Researcher: The site on this DUF3861 domain-containing protein from Pseudomonadota mixes oily leucine, isoleucine and methionine side chains with charged ones, many of them positive. A binder has to cover the first kind while accommodating the second.

The target sequence is: MKQHRYQITVEHLADAHGNPSTHAEPLRFEAGNHDDILAIAGRMRSRGEFPPDTANALAVGLKLFSEVMLENRGHPLFVDFAPHFRAFMQHLKNGAQRSGADATAAEAAPGSDPQ

The starting minibinder, 94 residues long, is: SLFKLLRKILKMFSKEELVEMYDEFADENFDIEDDLFKAWNYYEFLEILVEIINEEEGENFDLAKVSKEEMEALFDLVDELKEEVKEKRRKERQ

Modeller: Every structure and binding effect we discuss is predicted by computation, and none is measured in a laboratory.

Researcher: The starting design is the current lead. Its E44, in helix 3, lies against target R86 and forms a salt bridge with it. Would E44D be a predicted gain or loss for binding?

Modeller: Neither one, so the lead stays. The aspartate keeps both interactions and adds a salt bridge to target R73. A shorter acid seems to serve about equally well.

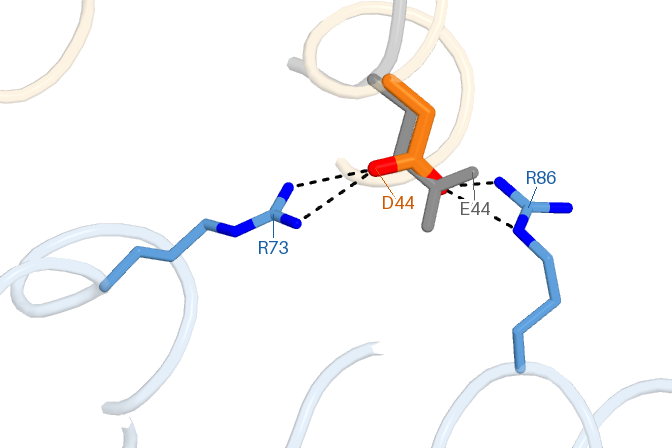
Binder replacement E44D with target R73 and R86, showing the old side chain in gray, the new in orange and target residues in blue. Here and below, any dashes link polar atoms that lie close in one sampled model; the text follows the consensus of the predictions, so the two can differ.

Researcher: In binder helix 4, E72 hydrogen-bonds to target H34 and the M1 backbone, while D76 bonds to that backbone and pairs with target K2. What is the expected affinity change for E72P with D76N?

Modeller: A decrease. No reliable bound arrangement emerges. Proline cannot donate a backbone hydrogen bond and asparagine lacks the charge, so either could be responsible.

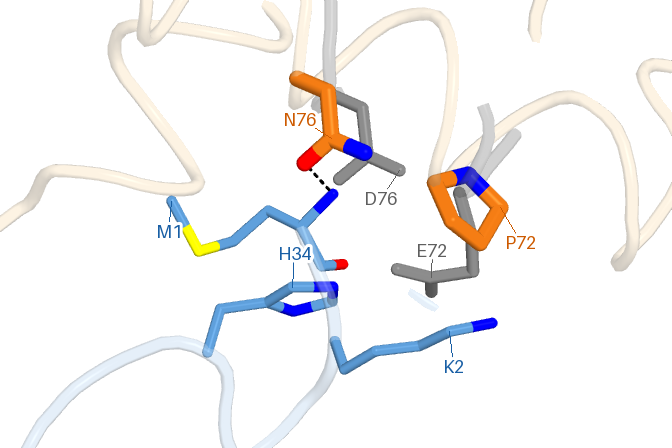
Binder replacements E72P and D76N with target M1, K2 and H34.

Researcher: Binder N41, in helix 3, only grazes target R86. Up, down, or flat: predicted binding after N41E?

Modeller: Flat. The glutamate forms a salt bridge with target K93, but the attraction may only repay the cost of drawing both charges away from water.

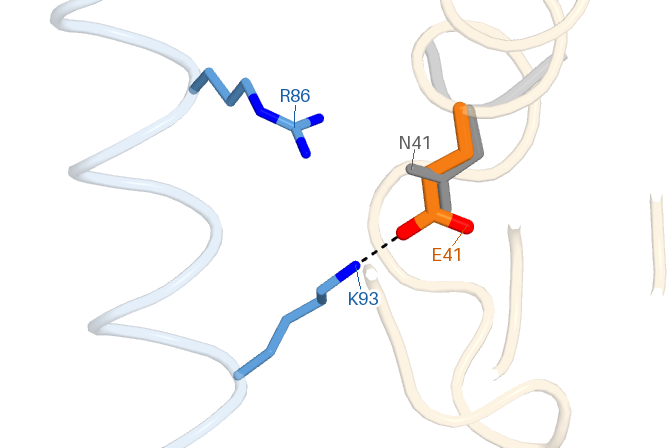
Binder replacement N41E with target R86 and K93.

Researcher: Binder F75, in helix 4, rests on target M1, H34 and L70. Is F75W predicted to be harmful or helpful?

Modeller: Neither, apparently. Tryptophan touches the same residues, which suggests that phenylalanine already covers this patch adequately.

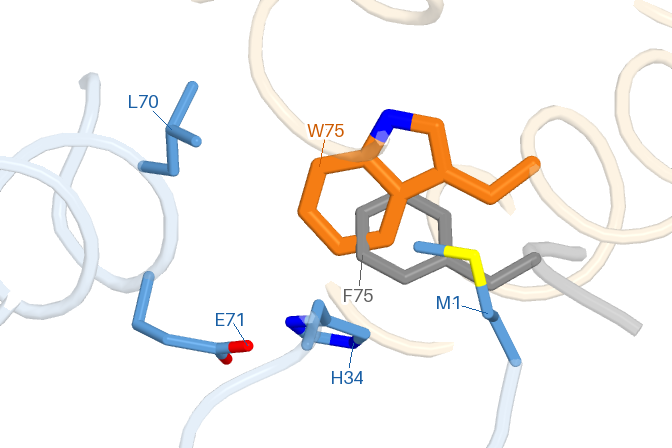
Binder replacement F75W with target M1, H34, L70 and E71.

Researcher: Binder E47, in helix 3, has a salt bridge to target R73. Would E47R be a gain or a loss in modelled binding?

Modeller: A gain, and this design becomes the current lead. The bridge disappears and the arginine sits near the like charge of target R86, so its own contacts don't explain the result. The binder also shifts, bringing its L36 against target R43, its W40 against target R86, and its K38 backbone into a hydrogen bond with target D35. Those additions may outweigh contacts lost at target K63 and L70.

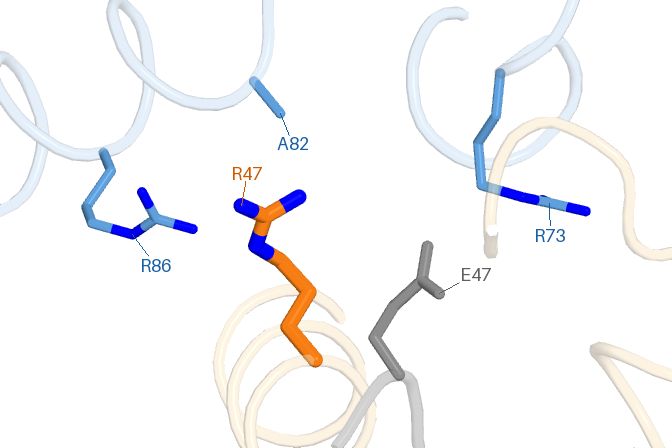
Binder replacement E47R with target R73, A82 and R86.

Researcher: Binder loop residue L36 now touches target I40 and R43. What is the expected affinity change for L36F?

Modeller: None to speak of. The ring keeps both partners and reaches target M44 as the binder repositions. Extra bulk seems to offer little here, and leucine stays.

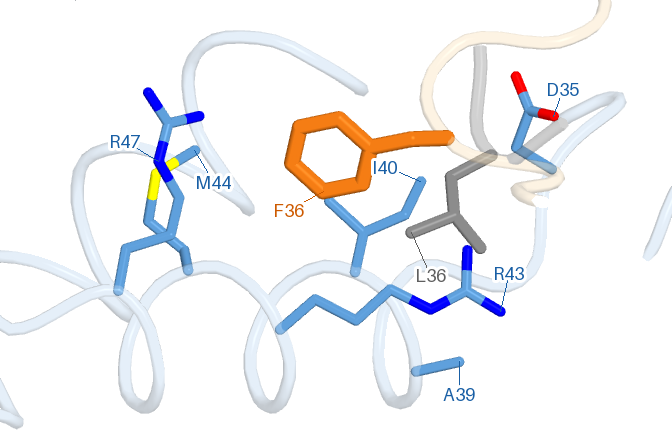
Binder replacement L36F with target residues including I40, R43 and M44.

Researcher: Binder R47 is near target R86, and the backbone of binder loop residue V66 hydrogen-bonds to target R73. Up, down, or flat: computed binding after R47A with V66I?

Modeller: Down. Isoleucine keeps the backbone bond, while alanine makes no lasting contact. The binder moves, and its W40 leaves target R86. The arginine may have supported a favorable orientation, but the two replacements can't be separated.

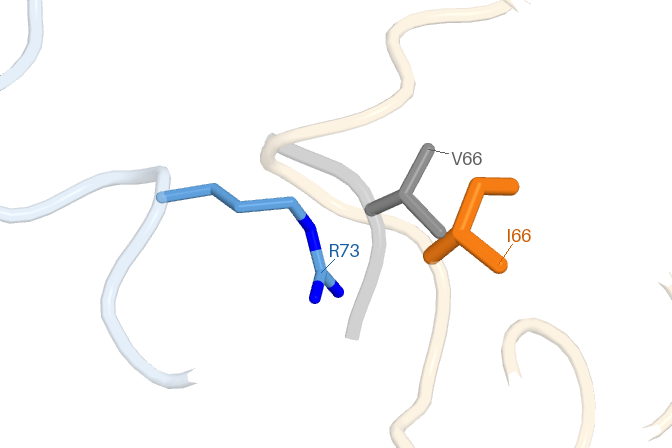
Binder replacement V66I with target R73.

Researcher: In the current lead, N41 just brushes target K93, and K68, in helix 4, scarcely reaches target R73. Is N41D with K68N predicted to be harmful or helpful?

Modeller: Helpful, apparently, and both join E47R in the current lead. Binder D41 forms a salt bridge with target K93. Binder N68 nestles against target E71 and hydrogen-bonds to its backbone and to target R73. A short, neutral amide plausibly suits that arginine's surroundings better than lysine does, though neither replacement can take the credit alone.

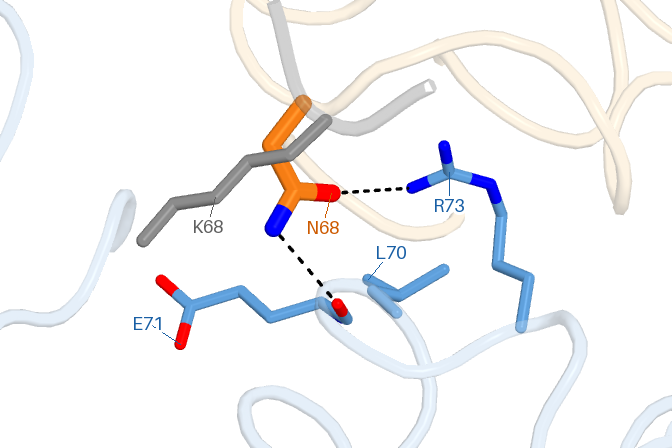
Binder replacement K68N with target L70, E71 and R73.

Researcher: Binder E44 still leans on target R86 and pairs with its charge. Would E44Q be a predicted gain or loss?

Modeller: Neither one. Glutamine keeps the packing without the salt bridge, so the charge looks dispensable. The lead keeps glutamate.

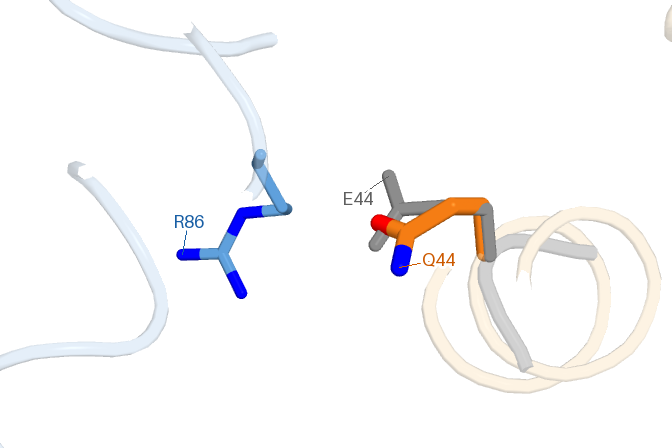
Binder replacement E44Q with target R86.

Researcher: Take that same E44, against target R86, and binder V66, whose backbone bonds to target R73. What is the expected affinity change for E44P with V66L?

Modeller: A large decrease. Proline still touches target R86 and leucine keeps the backbone bond, but binder F37 loses target I40, and binder Y43 loses target L70. Proline may distort helix 3, although this pair alone cannot establish that.

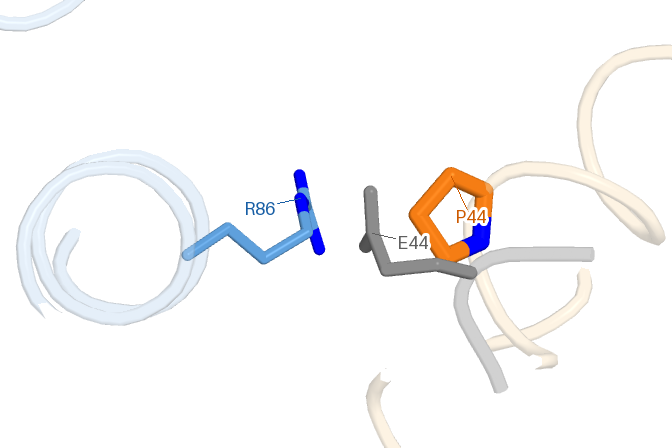
Binder replacement E44P with target R86.

Researcher: Binder A39, in helix 3, sits against target H34, with a backbone hydrogen bond to target D35. Up, down, or flat: predicted binding after A39Q?

Modeller: Sharply down. Glutamine adds contact with target L70 and a hydrogen bond to target E67, yet binder L36 loses target R43, binder F37 loses target I40, and binder K38 loses its bond to the target H34 backbone. A small residue probably lets this stretch settle closely.

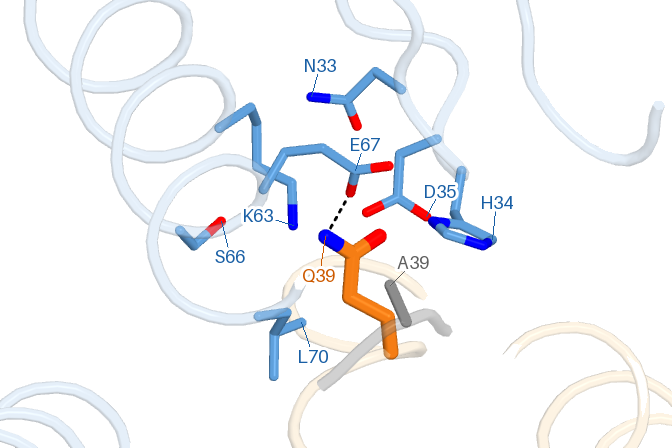
Binder replacement A39Q with target residues including H34, D35, E67 and L70.

Researcher: Is E44P alone, replacing the binder glutamate paired with target R86, predicted to be harmful or helpful?

Modeller: Very harmful, apparently, so it needs no help from V66L to do damage. Proline remains against target R86, but binder W40 loses target R86 and M89. Since glutamine is tolerated, a disturbed helix is a likelier cause than the missing charge.

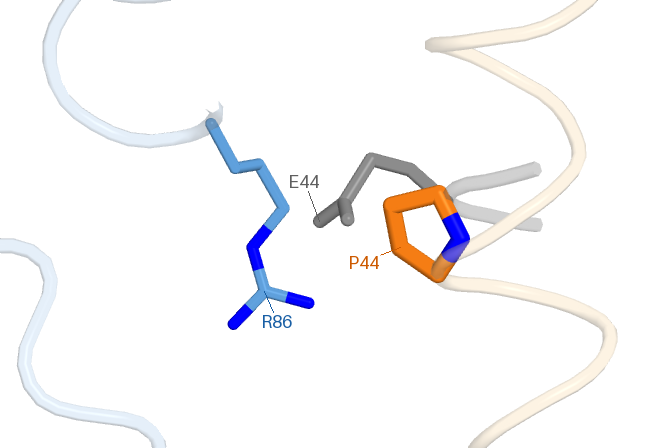
Binder replacement E44P beside target R86.

Researcher: Binder M71, in helix 4, lies along target R73. Would M71E be a gain or a loss in computed binding?

Modeller: A large loss. The glutamate makes a salt bridge with that arginine, but binder N68 loses its hydrogen bond there and its packing against target E71. Methionine's nonpolar chain may hold the arginine where neighboring binder groups can reach it.

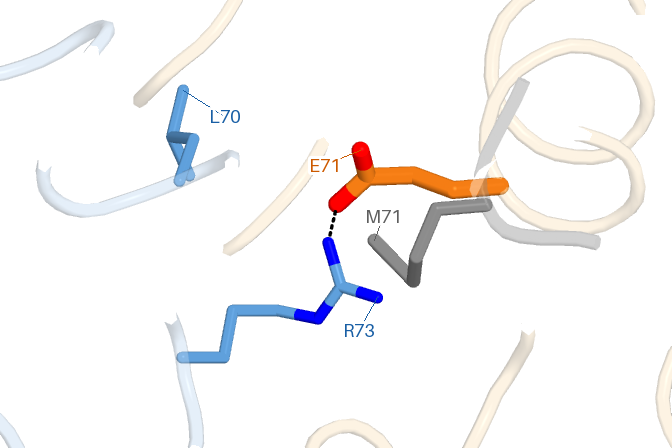
Binder replacement M71E with target L70 and R73.

Researcher: In the binder's loops, F37 touches target I40, L62, K63, M89, L92 and K93, while the L63 backbone bonds to target R73. What is the expected affinity change for F37Y with L63V?

Modeller: None to speak of, so neither is kept. Tyrosine gives up target L62 and K63 but holds the rest, and valine preserves the backbone bond. Retaining the ring and that bond may be enough.

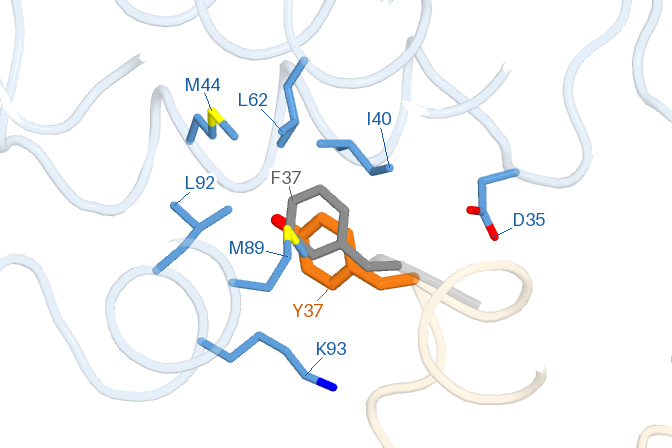
Binder replacement F37Y with target residues including I40, M89, L92 and K93.

Researcher: Back at binder E44, with its packing and salt bridge to target R86, is modelled binding up, down, or flat after E44I?

Modeller: Down. Isoleucine touches that arginine, but binder W40 no longer does. With aspartate and glutamine both tolerated, this position seems to prefer a polar side chain to a branched, oily one.

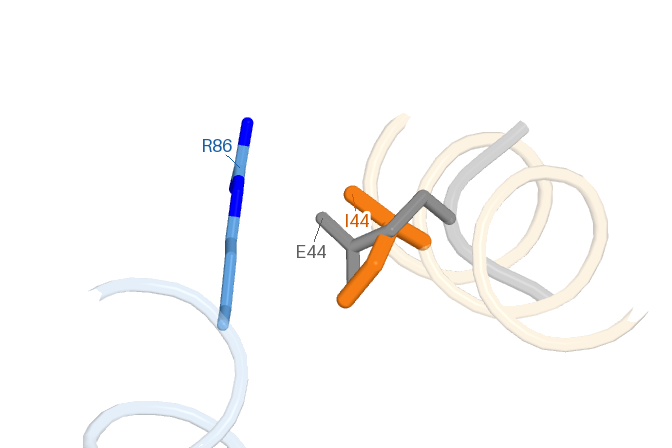
Binder replacement E44I with target R86.

Researcher: Binder F37 fills the patch around target I40, L62, M89 and L92, and binder D41 pairs with target K93. Is F37M with D41V predicted to be harmful or helpful?

Modeller: Very harmful, apparently. The bound arrangement is too uncertain to read contacts from. Removing both an aromatic anchor and a charge pair could explain it, but their shares are unknown.

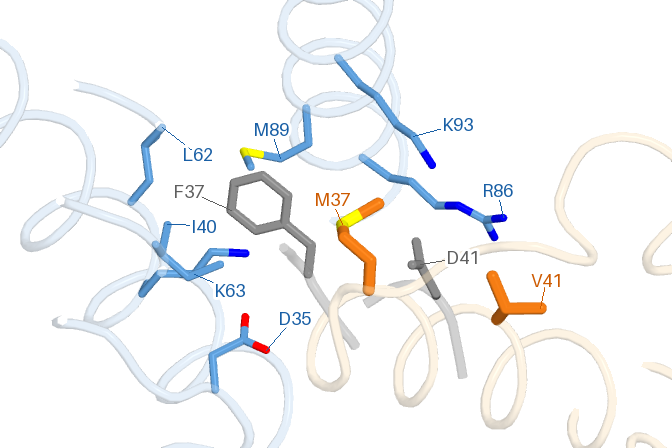
Binder replacements F37M and D41V with target residues including I40, L62, M89 and K93.

Researcher: Binder W40, in helix 3, contacts target M69, L70, F85, R86 and M89. Would W40Y be a predicted gain or loss?

Modeller: A gain, and it enters the current lead. Tyrosine lies against target R86, M89 and K93 and hydrogen-bonds to the target R86 backbone, while binder F75 regains target L70. The smaller ring and its new bond may seat the binder better, despite leaving some nonpolar partners behind.

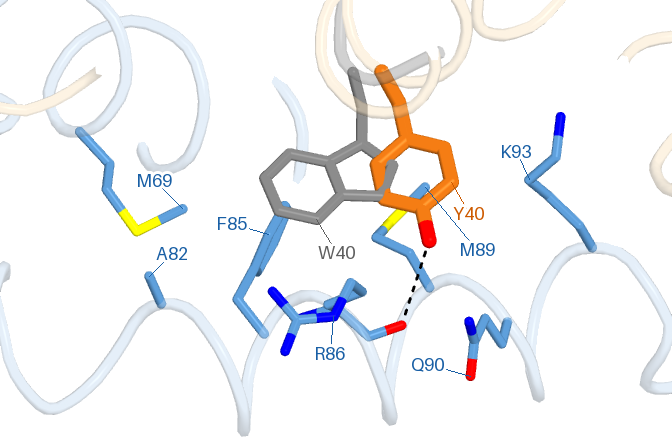
Binder replacement W40Y with target residues including M69, F85, R86, M89 and K93.

Researcher: Which design is best overall?

Modeller: The one carrying W40Y, N41D, E47R and K68N. Its predicted binding is far better than the starting design's, and its interface is modelled with confidence.

Its sequence is: SLFKLLRKILKMFSKEELVEMYDEFADENFDIEDDLFKAYDYYEFLRILVEIINEEEGENFDLAKVSNEEMEALFDLVDELKEEVKEKRRKERQ

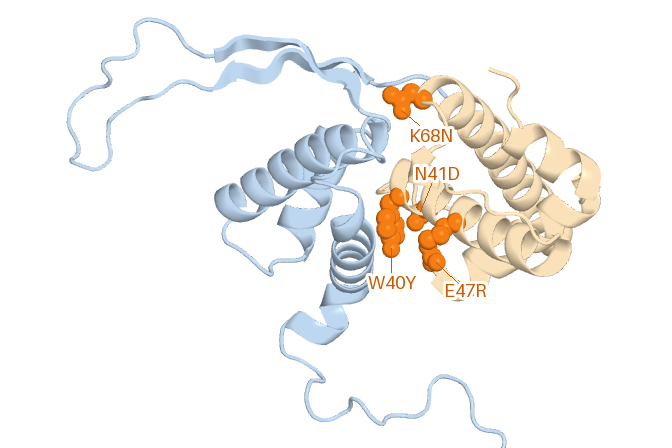
The whole final complex, with the target in pale blue, the binder in pale orange and side chains that differ from the start as orange spheres.

Researcher: What does this target want from a binder?

Modeller: The predictions favor an aromatic ring at binder position 37, over target I40, M89 and L92, and a tyrosine at 40 that reaches the target R86 backbone. They favor a small residue at binder 39, against target H34. Leucine at binder 36 and phenylalanine at 75 suffice, with no expected benefit from the larger side chains tried.

Around target R73, they favor methionine at binder 71, alongside backbone hydrogen bonds from binder 63 and 66. Asparagine at binder 68 is favored together with aspartate at 41, which faces target K93. Near target R86, binder 44 does best with a polar side chain, charged or not, and 47 with arginine, for reasons that remain unclear.

The predictions argue against proline or isoleucine at binder 44, glutamine at 39 and glutamate at 71, and against the pairs E72P with D76N, R47A with V66I, and F37M with D41V. An added salt bridge or hydrogen bond is no guarantee of better predicted binding here, especially when it costs the packing around it.